# Designing a minibinder against a loop of a PASTA domain protein

A site that mixes greasy side chains with exposed backbone poses a double problem: a binder must cover the nonpolar surface while compensating the polar groups that it strips of water. The target here, a PASTA domain-containing protein from Actinomycetota, presents such a site to an 83-residue minibinder. All structures and binding outcomes described here are computed predictions, not measurements.

Target sequence: MRRILMLLALCAVLAGCGGTYNPPAVPAATPTSPSALTVPDEVGKNAAVALDELHKLGFTNVDLGTVDGHEVVILPQNWTVRTQSAAPGTRLAGAAKIVLGCARNG

Starting binder sequence: QSARSLRRELRRFMRKYGGKPPLKDIRRFLRLMLKVMEENPGKDKKLQIRIAKEFADFLRSRGVHNYEIYQKIQNFTDAVNNQ

Co-folded model of the target and the binder:
């Protein structure tokens, strides 16, 4: 928050428009959904564990895909998460779709 | 038997069981899946894999926790993909 505000103020000063200096207003809070959830880092985890963790956090729309040429994960405990469609730290609604790209263990 | 016939049989299976299906009936459906794959080599692969996933999802929703069943379903999808 403080670093973002300082960067915005510096950009305004560097723009160099003539005239009266106005101090930057406090940014209005961006509307966020009360149900917005933060995506964790699941890469490297067992797919069954990752699925359970996402469900416990409140994500309800999680798909397991494959990166190794398989079209479907049937038994998640035999698979490892290699990719995720939403970067860790992304804020998403609980119903937003997350795809985990999985590869076979071993 | 065809993959479309297998899909109809899956729908019938899912309508029949409101609770946990008997293991004998689950294994019978697995044998039907294998028969369809063997009789239709290389045909309707995507549909067969979709049916297998839907079957597994249904069994989970009914409290079937026998990992051998899911391992067999996973093996089926591997065999279809290798045709």
């Amino acid at each position: 928050m403080r670093r973002i505000l300082m960067l915005l103020a510096l950009c305004a000063v560097l723009a160099g428009c003539g005239g009266t200096y106005n101090p930057p207003a406090v940014p209005a809070a961006t509307p966020t959904s009360p149900s917005a959830l933060t995506v964790p880092d699941e890469v490297g985890k067992n797919a069954a564990v990752a699925l359970d963790e996402l469900h416990k956090l409140g994500f309800t729309n999680v798909d397991l895909g494959t990166v190794d040429g398989h079209e479907v994960v049937i038994l998640p405990q035999n698979w490892t998460v290699r990719t995720q469609s939403a970067a860790p730290g992304t804020r998403l609604a609980g119903a937003a779709k997350i795809v985990l790209g999985c590869a076979r263990n071993g | 038997q065809s993959a479309r016939s297998l899909r109809r049989e899956l729908r019938r299976f899912m309508r029949k069981y409101g609770g946990k299906p008997p293991l004998k009936d689950i294994r019978r459906f697995l044998r039907l899946m294998l028969k369809v794959m063997e009789e239709n080599p290389g045909k309707d692969k995507k549909l067969q894999i979709r049916i297998a996933k839907e079957f597994a999802d249904f069994l989970r929703s009914r409290g079937v926790h026998n990992y051998e069943i899911y391992q067999k379903i996973q093996n089926f999808t591997d065999a279809v993909n290798n045709q």

The site centres on the target loop H70 to L75, where V72, I74 and L75 offer hydrophobic surface, with target N78, W79 and R104 alongside. The binder meets it with helices 3 and 4. Each step applies one or more mutations to the working design, the best binder so far, and is compared with it.

## The contact with the backbone of target I74

Step 1 makes R60F in helix 3, replacing an arginine that hydrogen-bonds to the backbone of target I74. The variant is predicted to bind far more weakly. The model cannot place it reliably on the target, plausibly because phenylalanine has no side-chain donor to offer the backbone.

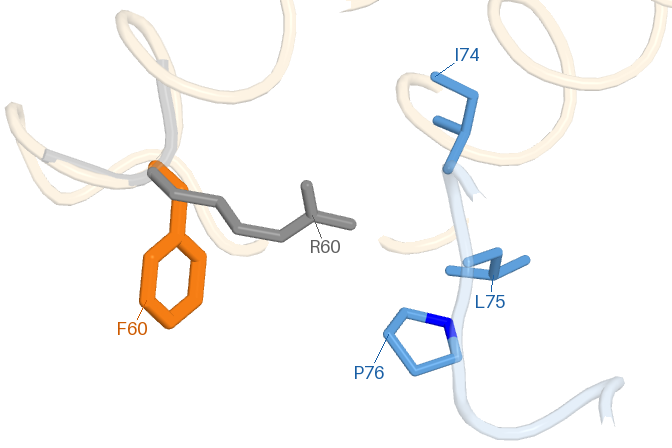
R60F overlaid on the earlier pose near target I74, L75 and P76, with the old side chain gray, the new one orange and target residues blue. In every panel, a dashed line is a polar contact in that particular model; the discussion ignores those that don't recur across predictions.

Step 2, G18R/R60F, pairs the same replacement with a mutation of a binder loop glycine that has no lasting contact with the target. It scores far below the working design. Again no dependable complex emerges, so an arginine at position 18 apparently cannot make up for the one removed.

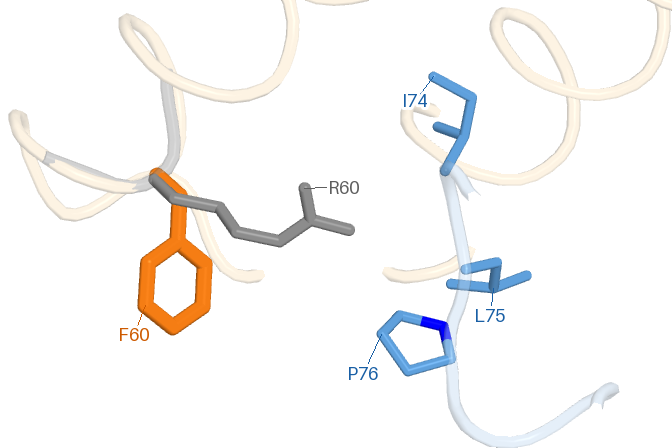
R60F from the double mutant, overlaid on the earlier pose beside target I74, L75 and P76.

## Helices 3 and 4 around target I74 and L75

Step 3 introduces Q71L/Q74E in helix 4. Binder Q71 rests against target L75, while Q74 touches target I74 and hydrogen-bonds to W79 and the backbone of V72, I74 and L75. Predicted affinity increases, and both mutations are carried forward.

L71 still touches target L75. E74 loses the bond to target V72 but keeps the others, lies against W79 and R104, and forms a salt bridge with R104. Binder I49 and N81 also gain contact with target E71. The new charge pair is a likely source of the gain, although neither mutation is tested alone.

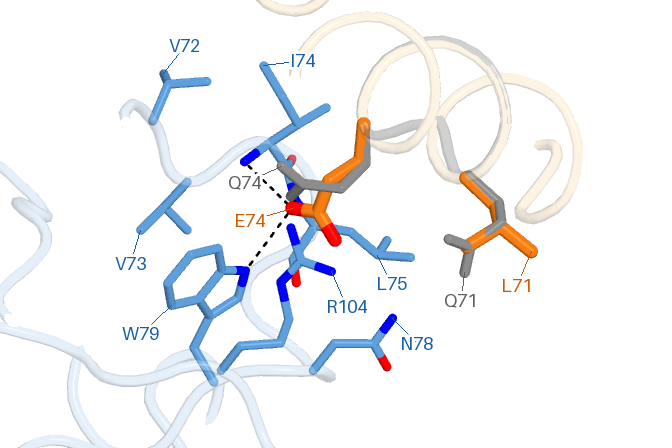
Q71L/Q74E with target V72 to L75, N78, W79 and R104.

Step 4 tests K53R/Y67F, where binder K53 lies across target V72 and I74 and Y67 touches target L75. The pair is expected to hurt considerably. F67 keeps its contact, but R53 reaches only V72; elsewhere, binder E74 gains a bond to target N78 and binder N81 leaves target E71. Poorer coverage of I74 may contribute, though its effect cannot be separated from losing the tyrosine hydroxyl.

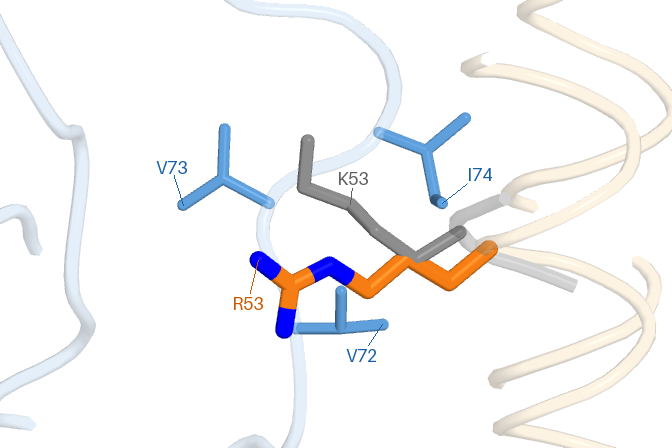
K53R beside target V72, V73 and I74.

Step 5, E74F, replaces the glutamate that links the target's loop backbone, W79 and R104. By the model, this variant is much less likely to bind, and it has no reliable placement. A phenyl ring can supply neither the hydrogen bonds nor the charge, which probably matter more here than extra nonpolar surface.

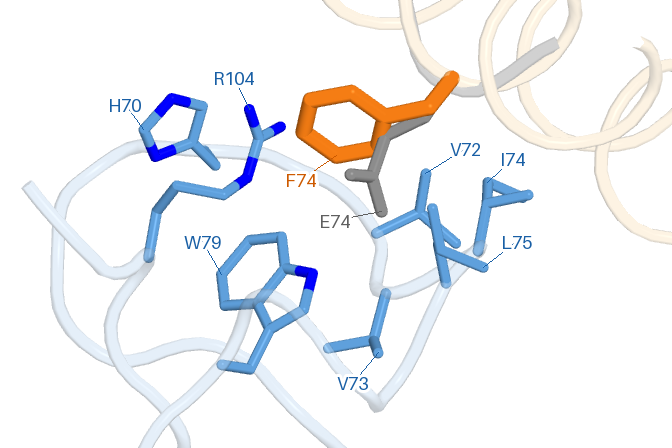
E74F overlaid on the earlier pose among target H70, V72 to L75, W79 and R104.

Step 6 makes Y67N/L71Q, changing two binder residues that lean on target L75 and restoring the original glutamine at 71. The variant is predicted to bind more tightly and becomes the working design.

Both new residues retain contact with L75, and binder Y70 joins them. Q71 and E74 now hydrogen-bond to target N78, while binder K53 loses target V72 and binder N81 loses target E71. Glutamine may suit this edge because its methylenes can cover leucine while its amide pairs with asparagine, but the two mutations' shares are unresolved.

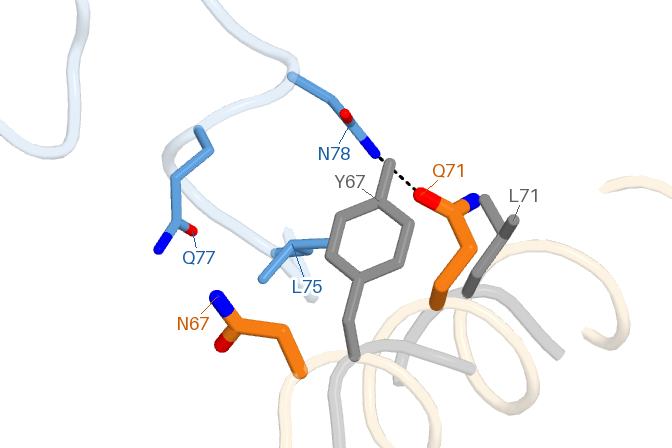
Y67N/L71Q near target L75, Q77 and N78.

## The hydrophobic face of the loop and its polar neighbours

Step 7 applies K53Y to the lysine that now touches only target I74. Predicted affinity decreases. The tyrosine contacts both target V72 and I74, so the contacts alone do not explain the decline.

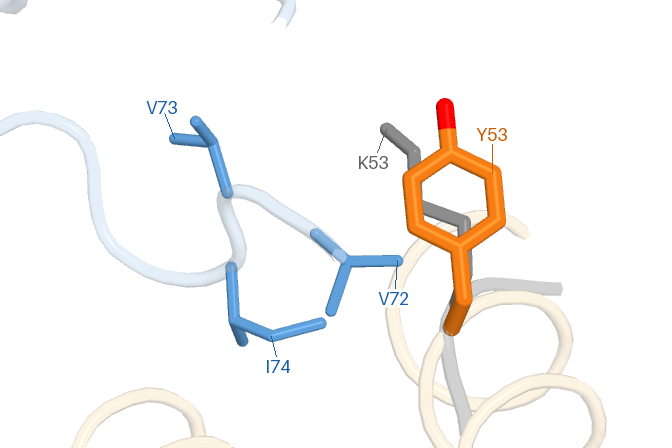
K53Y against target V72, V73 and I74.

Step 8, R60F/E74R, replaces both binder residues that hydrogen-bond to the backbone of target I74; E74 also engages target L75, N78, W79 and R104. The variant scores far below the working design, with no trustworthy bound structure. Arginine at 74 would probably repel target R104, but R60F is already damaging alone in step 1, so the cost of the charge reversal is unknown.

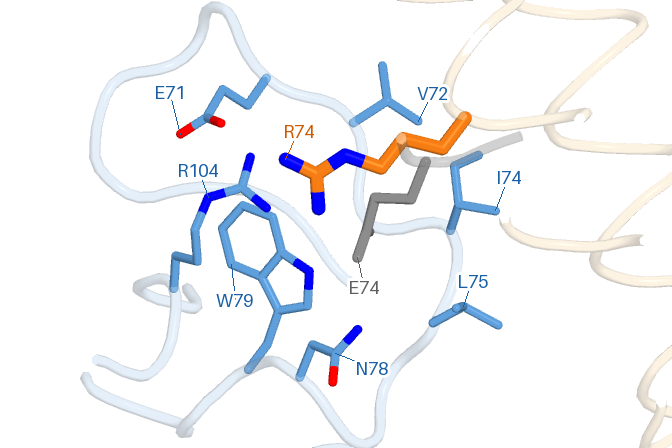
E74R with target E71, V72, I74, L75, N78, W79 and R104.

Step 9 makes I73T at a binder isoleucine that sits against target I74. The mutation is expected to hurt. Threonine still reaches I74, while binder K53 regains target V72 and binder N67 loses target L75. A smaller, partly polar side chain is probably a poorer partner for the target's isoleucine.

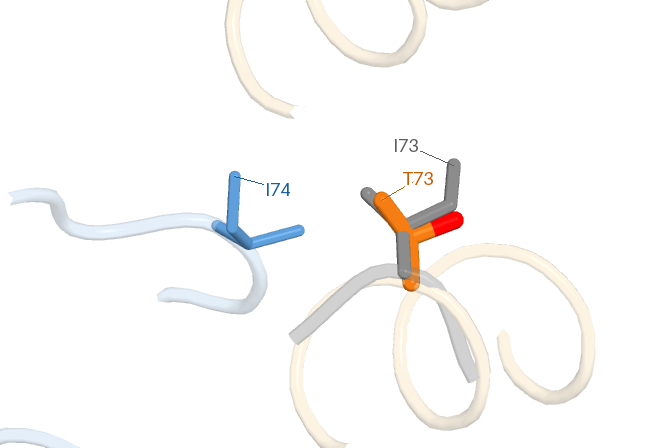
I73T next to target I74.

Step 10, Y70F, removes the hydroxyl from a binder ring that touches target I74 and L75. Predicted affinity is essentially unchanged, and the working design keeps tyrosine. F70 contacts only L75, and binder K53 and N67 shift as in step 9. The hydroxyl appears to contribute little.

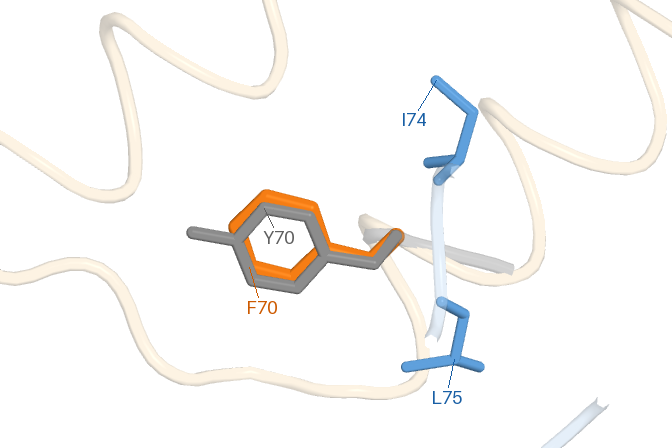
Y70F beside target I74 and L75.

Step 11, A56S, adds a hydroxyl to a small binder residue facing target I74. It scores about level with the working design and is not retained. Serine preserves the contact, and binder K53 again reaches target V72. Being close to alanine in size may be enough for serine to fit.

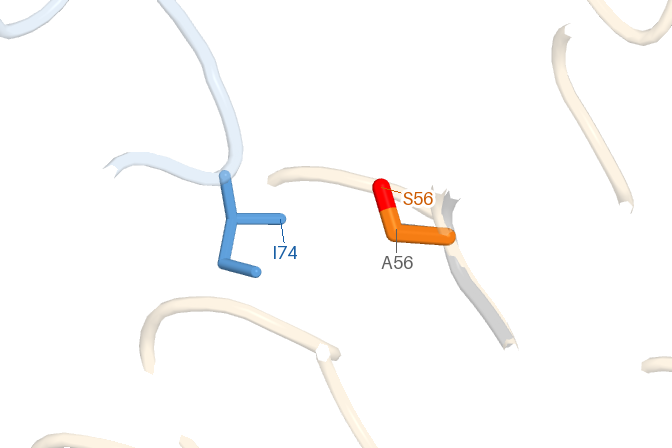
A56S at target I74, with the old binder overlaid on the new pose.

## The hydrogen bonds to the loop backbone, W79 and R104

Step 12 combines Y70K/E74A, replacing the ring over target I74 and L75 and the glutamate bonded to the target backbone, N78, W79 and R104. Binding is predicted to be far weaker, and the model finds no convincing arrangement. Alanine cannot reproduce the glutamate's polar bonds, a likely cause, though the lysine may also contribute.

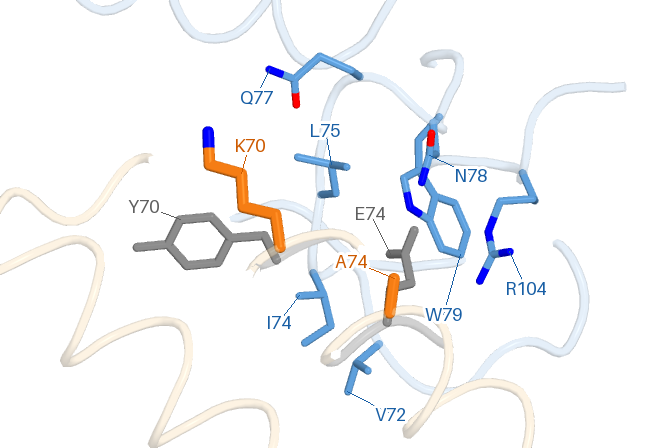
Y70K/E74A overlaid on the earlier pose, with target residues including I74, L75, N78, W79 and R104.

Step 13 changes that same glutamate alone, with E74S. Predicted affinity falls sharply. Serine touches target I74 and L75 but makes none of the former hydrogen bonds or the salt bridge, presumably because it is short and uncharged. The disturbance spreads: binder Q71 loses its bond to target N78, binder I49 and N67 lose contacts, and binder D78 lies near the like-charged target E71.

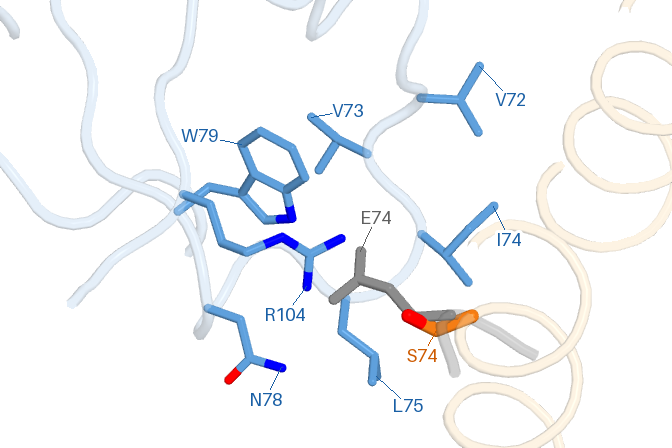
E74S among target V72 to L75, N78, W79 and R104.

Step 14 tests A56L/R60W, at binder positions that meet the side chain and backbone of target I74. The model rates this variant much less likely to bind and cannot settle on a complex. Leucine may crowd I74, and tryptophan may fail to reproduce arginine's bond; the step does not distinguish these explanations.

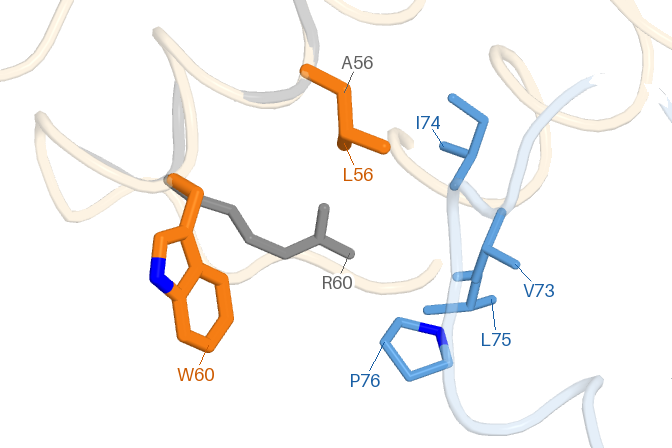
A56L/R60W overlaid on the earlier pose near target V73 to P76.

Step 15, K53Y/R60W, replaces the lysine resting on target I74 and the arginine bonded to its backbone. The result scores far below the working design. Y53 covers target V72 and I74, but W60 makes no persistent contact, and binder N67 and T77 lose target L75 and V72, respectively. Because K53Y alone costs less, the additional damage probably reflects R60W and the missing backbone bond.

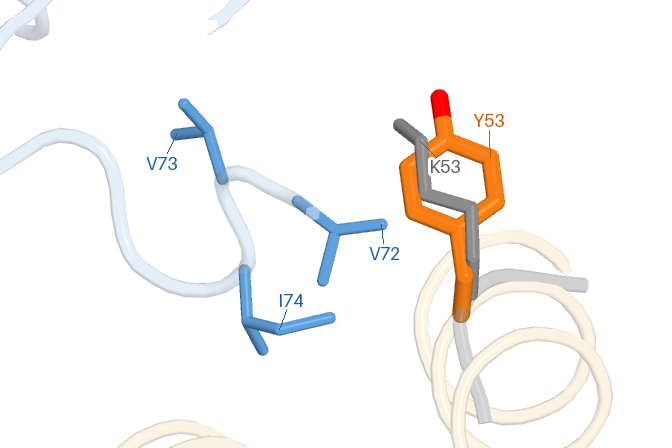
K53Y from the double mutant, beside target V72, V73 and I74.

Step 16 makes E74D/D78N. Both original binder acids form salt bridges with target R104, and E74 also bonds to the loop backbone. The pair is expected to hurt greatly.

D74 keeps the salt bridge and the bonds to target N78 and W79, but loses those to the backbone. The binder's new N78 hydrogen-bonds to R104 without pairing charges. Binder K53 moves from target I74 to V72, and binder N67 and Y70 leave target L75. Aspartate may be too short to span the site, although the charge lost at 78 could matter too.

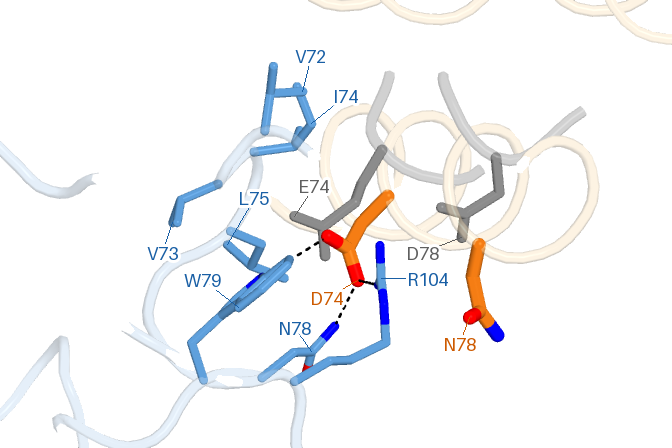
E74D/D78N with target V72 to L75, N78, W79 and R104.

## The loop edge at target H70 and E71

Step 17 introduces N81E near the end of helix 4, where the asparagine only grazes target E71. The variant is predicted to bind more tightly, and the mutation is kept.

E81 lies against target H70 and E71, hydrogen-bonding to H70 and to the backbone of E71. Binder K46 gains a salt bridge with E71, and binder K53 regains target V72. The longer side chain probably brings its acceptors within reach of the loop, while K46 may offset the cost of placing two glutamates close together.

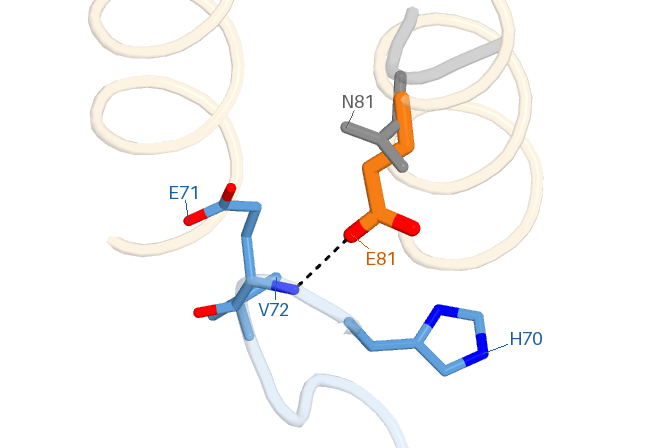
N81E beside target H70, E71 and V72.

## The interface as a whole

The best design overall comes from step 17 and scores far above the starting binder. It carries Y67N/Q74E/N81E, with position 71 back at glutamine.

Final binder sequence: QSARSLRRELRRFMRKYGGKPPLKDIRRFLRLMLKVMEENPGKDKKLQIRIAKEFADFLRSRGVHNNEIYQKIENFTDAVENQ

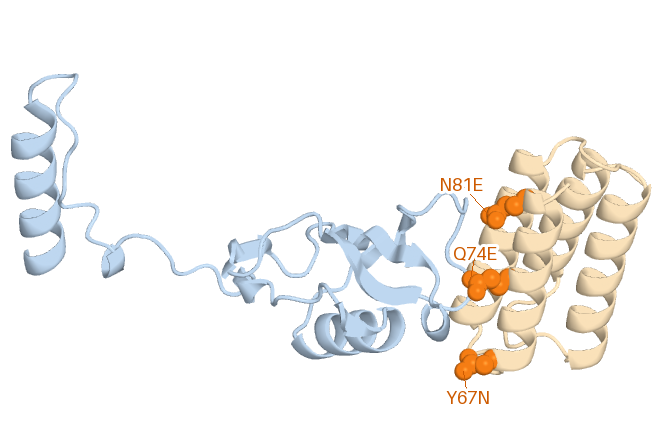
The final complex, with the target pale blue, the binder pale orange and side chains that differ from the start shown as orange spheres.

The predictions favor a binder that hydrogen-bonds to the loop's backbone while covering its hydrophobic side chains. Binder R60 and E74 appear to carry the interface. Position 60 calls for a long hydrogen-bond donor directed at the backbone of target I74. Position 74 calls for a long polar side chain, best a glutamate, that reaches the backbone as well as target N78, W79 and R104. Binder D78 also pairs with R104, although its contribution is never isolated.

Around these anchors, binder I49, K53, A56, I73 and T77 cover target V72 and I74. The model prefers isoleucine to threonine at 73 and lysine to tyrosine at 53, while accepting alanine or serine at 56 and tyrosine or phenylalanine at 70. At the edges it favors polar residues: N67 together with Q71 beside target L75 and N78, and E81 at target H70 and E71, supported by binder K46.

The predictions argue against aromatic residues at 60 or 74 and against shortening the side chain at 74. Despite the loop's hydrophobic character, they favor keeping the polar bonds to its backbone over exchanging them for nonpolar bulk.